# Mutating a minibinder against RlpA

The target is the probable endolytic peptidoglycan transglycosylase RlpA from Leadbetterella byssophila.

Target sequence: MPNNALICSMKYLNRKITLVVSILLMTHLSIYAQKVDIGHSFKGLASYYHSKFLGRKTASGEIFSRGMYTCAHRSLPFGTLIEVENTKTGRWVIVRVNDRGPYSKNRVIDLSIDAAKHLGFLEKGVAHITAKVVGFENNLELLRDGFALEFYNCFLGLEKNPLKIPYLPIETSHVSLGI

Starting binder: DIEDKEIMKALGELILKYIKDGNYDEYRKKADEIIESVKDPDKRDRFARLFLIMLTLEVNKKFKQ

The two are predicted to dock like this:
Amino acid sequence: MPNNALICSMKYLNRKITLVVSILLMTHLSIYAQKVDIGHSFKGLASYYHSKFLGRKTASGEIFSRGMYTCAHRSLPFGTLIEVENTKTGRWVIVRVNDRGPYSKNRVIDLSIDAAKHLGFLEKGVAHITAKVVGFENNLELLRDGFALEFYNCFLGLEKNPLKIPYLPIETSHVSLGI
Amino acid sequence: DIEDKEIMKALGELILKYIKDGNYDEYRKKADEIIESVKDPDKRDRFARLFLIMLTLEVNKKFKQ
Repeated sequence: MPNNALICSMKYLNRKITLVVSILLMTHLSIYAQKVDIGHSFKGLASYYHSKFLGRKTASGEIFSRGMYTCAHRSLPFGTLIEVENTKTGRWVIVRVNDRGPYSKNRVIDLSIDAAKHLGFLEKGVAHITAKVVGFENNLELLRDGFALEFYNCFLGLEKNPLKIPYLPIETSHVSLGI
Repeated sequence: DIEDKEIMKALGELILKYIKDGNYDEYRKKADEIIESVKDPDKRDRFARLFLIMLTLEVNKKFKQ
């Protein structure tokens, strides 16, 4: 009679190899697809969510809240990072796709309240924008730049010790150089 | 660069406060003031981009929980 422990070990190993290969393949395909989409651009009219939508679920299942830098887009994958510029003010933000729409023919993107506030069009309610896909939330390619990696590593250090070093006022940060 | 690391630290602390507190406008305004104090326009744009990317990613972690 063959070794049942050997047969189980071979089945276990084959399952792990299959799982690892599947994970590697899915990761590779995901990274490749994201690179193909980077640099995609569009322009048009933007609006923003009315405050009555606070507390409602977006199409991705997230709860719409103040503080978010998010947007609705008809088709871009959830987690897509878009650089949006208000062409009149020259202000820009980066937003993450977490919702679907707008479905009107006139608008190309709807923004969170805080994104629209930063872009400077809350009072007008609409703005002409340019937009460019710059990355995806599940892809760290944006941090391959040494400057970006240094910032990320600095942030990780703060996260581990959030109250260790008091925040200094902006006026004194210039004076602290050279120490 | 020592000045760059001080700016990174200040912006990182503002991201943490933004996530923790409900004073979104205050912390966003403070971040803008720090970024606008950077005299080199290319470096200023890099800080602005990285701050917004990091803020968006970290806020996403908060609201997915």

Every structure and outcome here is computed, and none has been confirmed by experiment.

## Trial 1: E3Y, R28K, E33Q

Introduced into the binder, E3Y, R28K and E33Q lower the predicted affinity. Arg28, on binder helix 2, originally hydrogen-bonds to target Tyr69 and His118, while the other two positions contribute little contact. The variant cannot be placed reliably, so the cause is unclear. The starting binder remains the working design.

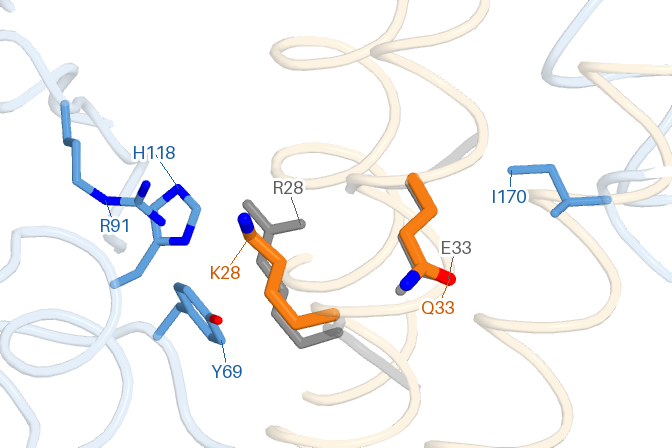
R28K and E33Q, laid onto the earlier pose near target Tyr69, His118 and Ile170, with old side chains gray, new ones orange and target residues blue. The close-ups each come from a single predicted structure, whose polar contacts are dashed; the text follows the consensus of the predictions, so the two can differ.

## Trial 2: M8L, F51L

The M8L/F51L variant is predicted to lose much of its affinity. Met8, on binder helix 1, lies against target Phe147, Glu150, Phe151 and Cys154, and binder Phe51 grazes Phe151. Two leucines may fit this largely hydrophobic patch poorly, but no dependable structure emerges to confirm it. Both are discarded.

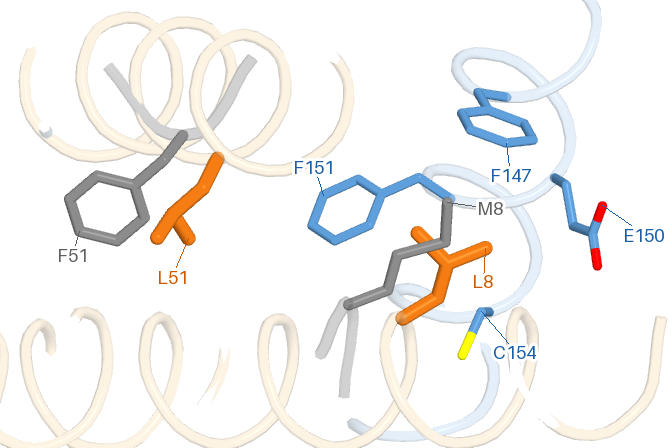
M8L and F51L beside target Phe147, Glu150, Phe151 and Cys154.

## Trial 3: I34Q, L52E, F63M

The predicted effect of I34Q, L52E and F63M is a large reduction in binding. In the working design, Ile34 touches target Tyr167 and Ile170, Leu52 covers target Trp92, Val93 and Ile94, and Phe63 meets target Ser65 and Met68. Burying a carboxylate at position 52 could be costly, though the variant's placement is too uncertain to tell. None is kept.

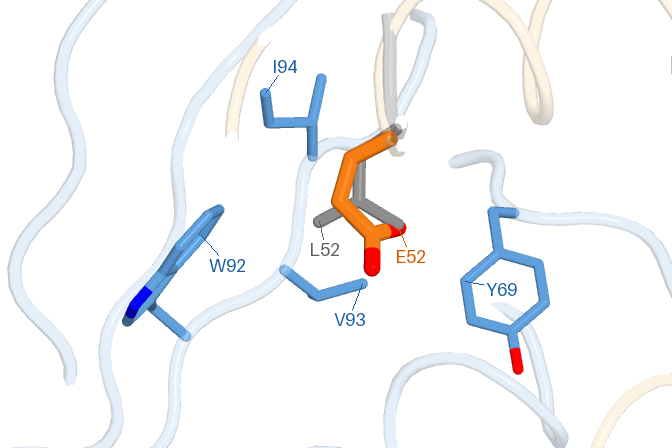
L52E beside target Trp92, Val93 and Ile94.

## Trial 4: E3K, R28E

The E3K/R28E variant shows essentially unchanged predicted binding. Binder Lys3 stays off the target. Glu28 loses arginine's hydrogen bond to target Tyr69 but keeps the one to His118, suggesting that this position does not need a positive charge. The working design stands.

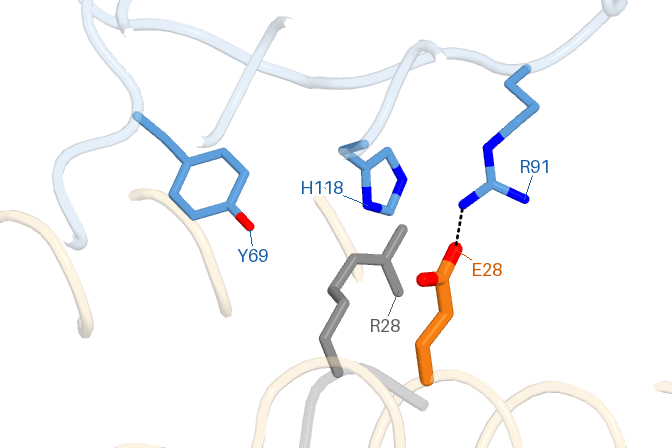
R28E beside target Tyr69, Arg91 and His118.

## Trial 5: R28K, F51I, E58K

With R28K, F51I and E58K, the complex is predicted to form far less readily. Glu58, on binder helix 3, sits against target Phe155 and near Glu159, so lysine might be expected to relieve repulsion. Without a reliable structure, any such benefit cannot be separated from changes at binder positions 28 and 51. All are dropped.

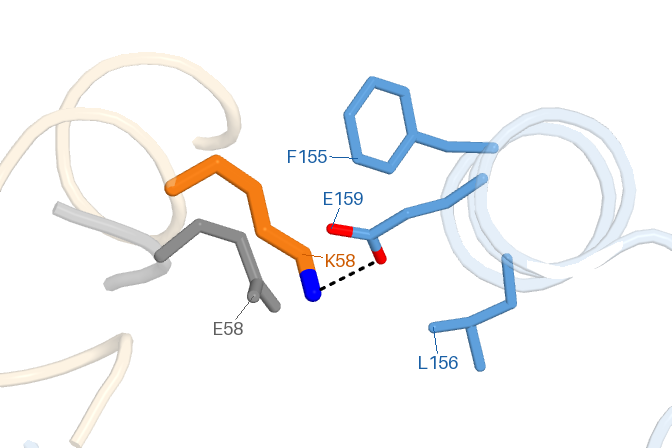
E58K beside target Phe155 and Glu159.

## Trial 6: E13S, Y24N, N60Q

Together, E13S, Y24N and N60Q compromise the predicted affinity. Binder Glu13 touches target Leu158, and binder Tyr24 touches target Arg66 and Gly67; both become smaller. Lengthening binder Asn60 could disturb its hydrogen bonds to target Arg96 and Glu137. The resulting arrangement is uncertain, and the variant is set aside.

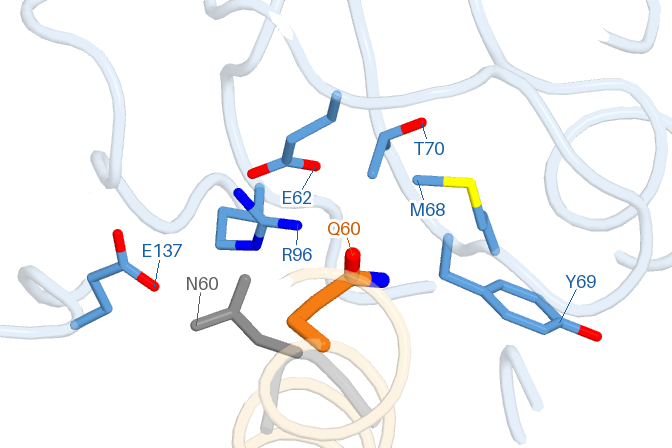
N60Q near target Tyr69, Arg96 and Glu137.

## Trial 7: R28I, L52R

The R28I/L52R variant is predicted to gain substantial affinity. Binder Ile28 gives up hydrogen bonding but still rests on target His118. Arg52, on helix 3, retains contact with target Trp92 and Ile94 and adds a hydrogen bond to the Trp92 backbone. Arginine plausibly suits this strand because it combines a nonpolar stem with a hydrogen-donating tip.

The binder also shifts, bringing its Tyr24 against target Tyr69, Val93 and His118. The mutations share the credit, and this becomes the working design.

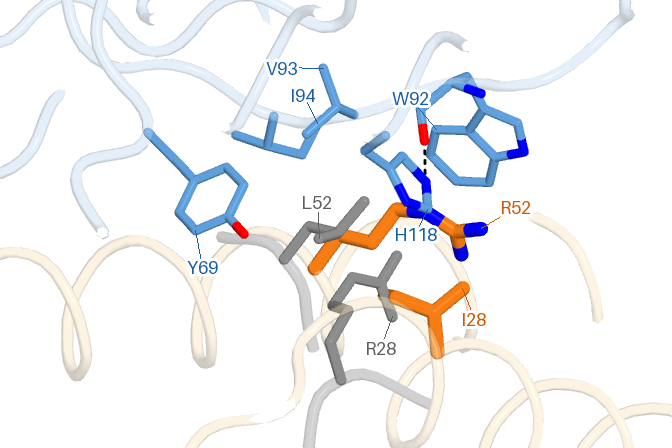
L52R and R28I beside target Trp92, Ile94 and His118.

## Trial 8: R52Y, T56L

The modelled effect of R52Y and T56L is a large reduction in binding. Binder Tyr52 leaves target Trp92 for His118, while Leu56 touches target Ile94 without threonine's hydrogen bond to its backbone. The binder moves, and two backbone hydrogen bonds that probably anchor helix 3 are gone. Neither mutation is kept.

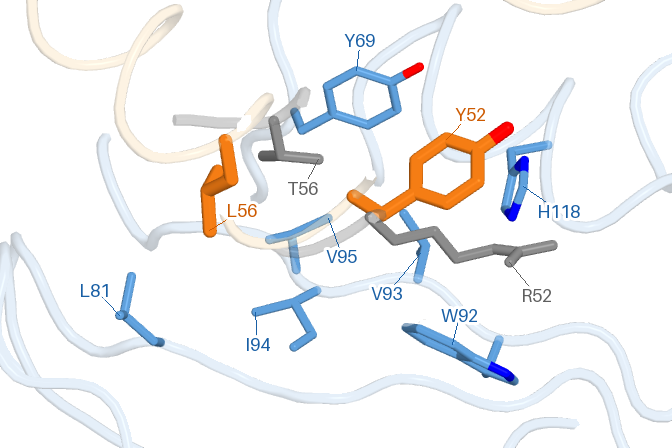
T56L and R52Y near target Trp92, Ile94 and His118.

## Trial 9: M8N, Y24F, D45K

The M8N/Y24F/D45K variant shows better predicted binding. Binder Asn8 keeps only target Phe151 among methionine's partners, and Phe24 keeps target Tyr69 and Val93 but loses His118. Where binder Asp45 made no lasting contact, lysine forms a salt bridge with target Glu83 and lies against Trp92. That pairing is the likeliest source of the gain, though it is not tested alone. All three enter the working design.

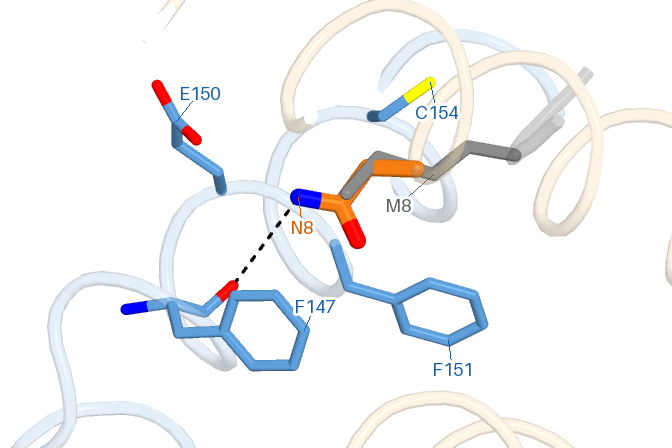
M8N beside target Phe147, Glu150, Phe151 and Cys154.

## Trial 10: K29D, R49Y, K64R

Upon K29D, R49Y and K64R, the complex forms less readily in the prediction. Binder Asp29 and Arg64 gain salt bridges with target Arg91 and Glu62, respectively. However, Tyr49 offers target Glu83 only a hydrogen bond in place of arginine's salt bridge, and binder Lys45 loses Glu83 as the binder shifts. These losses may outweigh the gains. The working design is retained.

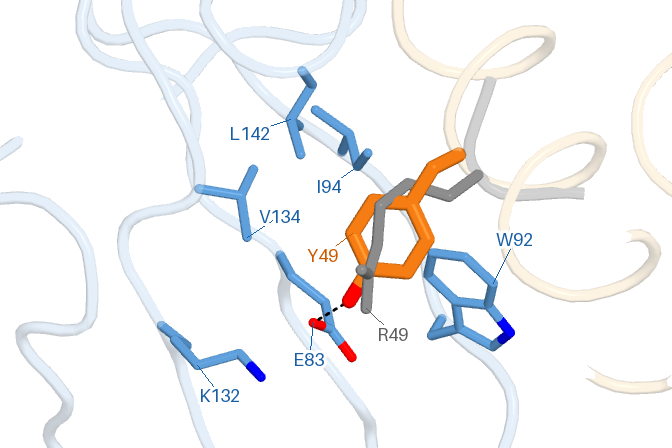
R49Y beside target Glu83, Trp92 and Ile94.

## Trial 11: G12S, R46K, E58Y

Introducing G12S, R46K and E58Y reduces the expected affinity. Binder Ser12 and Tyr58 both settle against target Phe155. Lys46 still touches target Phe147 but lacks arginine's salt bridge to Asp145, and the repositioned binder loses its Lys45 link to target Glu83. Extra packing apparently fails to replace these charge pairs, and nothing carries forward.

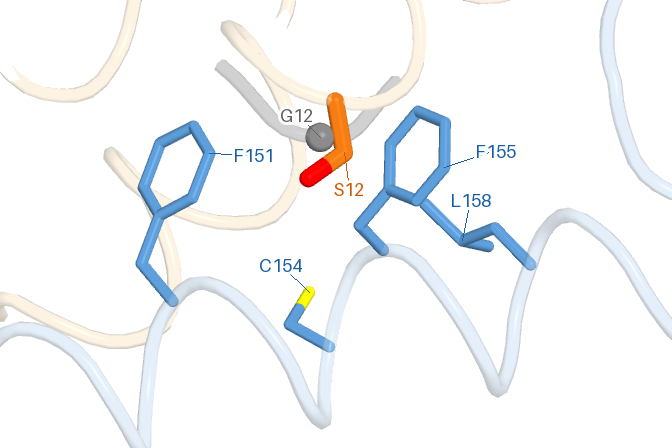
G12S near target Phe155 and Leu158.

## Trial 12: F24L, R49A, M54F

The F24L/R49A/M54F variant is expected to lose much of its affinity. Binder Leu24 trades target Val93 for His118, and Phe54 leaves target Phe155 while reaching Leu140, Tyr152 and Leu163. Ala49 cannot pair with target Glu83, and binder Lys45 lets go of it too, which may explain the loss. The variant is discarded.

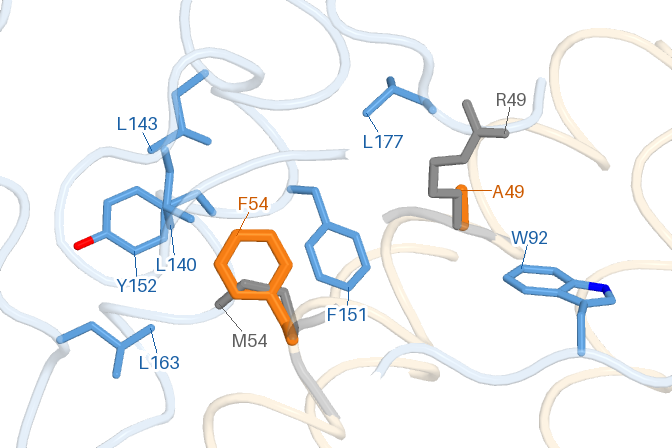
M54F and R49A near target Trp92, Phe151 and Tyr152.

## Trial 13: L16I, R49F, F63K

Judged against the working design, L16I, R49F and F63K greatly reduce predicted binding. Binder Ile16 loses target Glu159 and Ile165, while Lys63 gives up target Ser65 and Met68 but hydrogen-bonds to the Arg66 backbone. Phe49 contacts target Trp92, Ile94 and Val134, yet both salt bridges to Glu83 vanish again. Charge seems to matter more than bulk here. None is adopted.

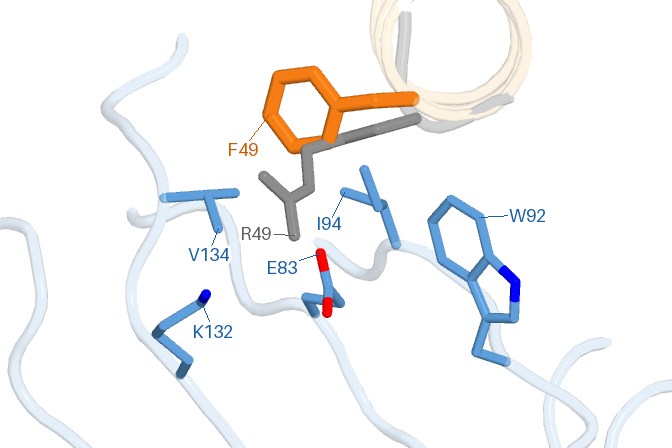
R49F beside target Glu83, Trp92, Ile94 and Val134.

## Trial 14: E6Q, L50R, K61I

The E6Q/L50R/K61I variant shows poorer predicted binding. Binder positions 6 and 61 stay clear of the target. Arg50 abandons leucine's contacts with target Ala148 and Phe151 and takes over Asp145 from binder Arg46. Helix 1 also slides off target Phe151, suggesting that a long, charged residue disrupts this patch. The working design stands.

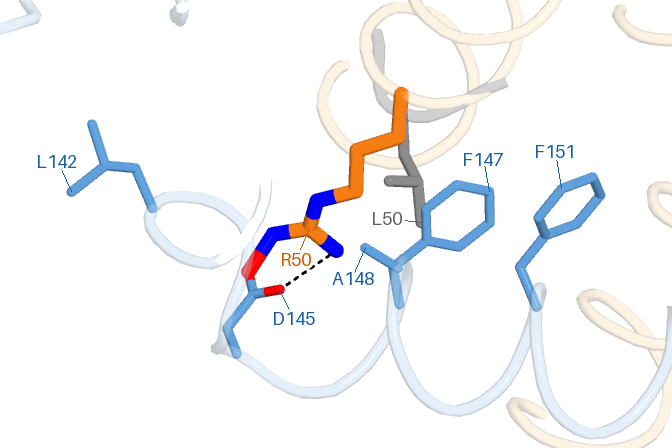
L50R near target Asp145, Phe147, Ala148 and Phe151.

## Trial 15: D25S, E58Y

With D25S and E58Y, the complex is predicted to form less readily. Binder Ser25 preserves aspartate's hydrogen bond to target His118, and Tyr58, like the glutamate it replaces, finds no stable partner. The contacts leave the decline unexplained, and both mutations are dropped.

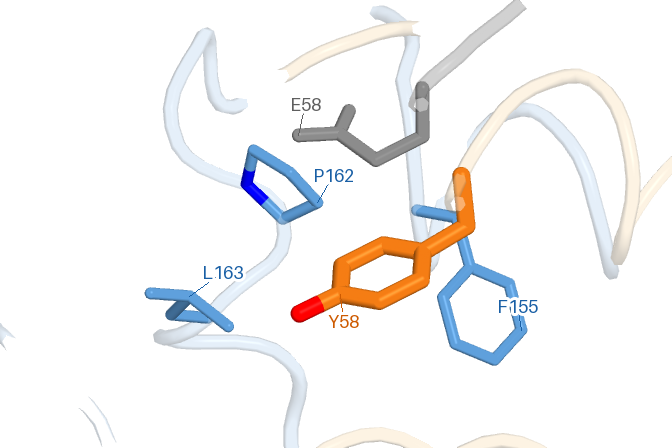
E58Y with target Phe155, Pro162 and Leu163.

## Trial 16: I34V, L50G, K64R

Introduced together, I34V, L50G and K64R roughly conserve the predicted affinity. Binder position 34 is away from the target. Gly50 gives up most contact with target Ala148 and Phe151, while Arg64 keeps the salt bridge to target Glu137 and adds Glu62. The effects may cancel, or Leu50 may be dispensable. The working design is unchanged.

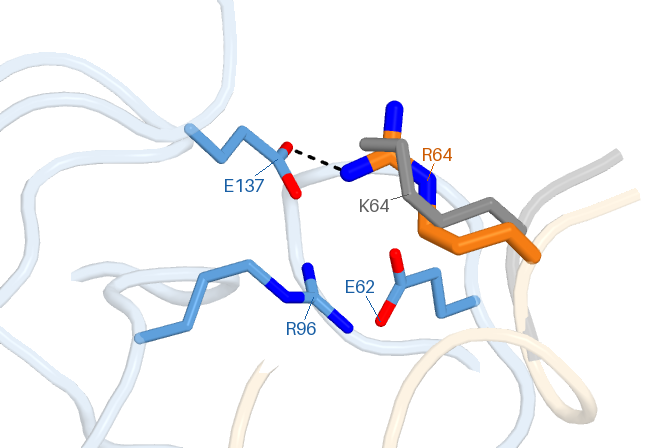
K64R beside target Glu62, Arg96 and Glu137.

## What the predictions favor

The best design comes from trial 9 and carries M8N, Y24F, R28I, D45K and L52R. Its modelled interface is confident, and its predicted binding is far better than at the start.

Final binder: DIEDKEINKALGELILKYIKDGNFDEYIKKADEIIESVKDPDKRKRFARLFRIMLTLEVNKKFKQ

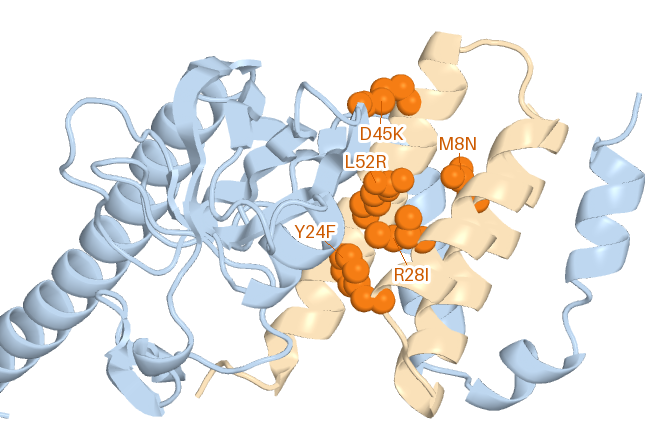
The final complex, with the target pale blue, the binder pale orange and the changed side chains as orange spheres.

Binder helix 3 carries most of the interface. The predictions favor positive side chains facing the target's acids: Lys45 and Arg49 at Glu83, and Arg46 at Asp145. They also favor hydrogen-bond donors at binder positions 52 and 56, where arginine and threonine reach the backbone of target Trp92 and Ile94.

Around this core, the favored design sets nonpolar Leu11, Ile15, Leu16 and Met54 against the target helix bearing Phe151, Phe155 and Leu158. Binder Phe24 covers target Tyr69 and Val93, and Ile28 meets His118.

The predictions argue against uncharged residues at binder position 49, glutamate or tyrosine at 52, arginine at 50, and changes that break the Glu83 salt bridges, even when new contacts appear elsewhere. Because every trial combines mutations, each single-position preference remains an inference.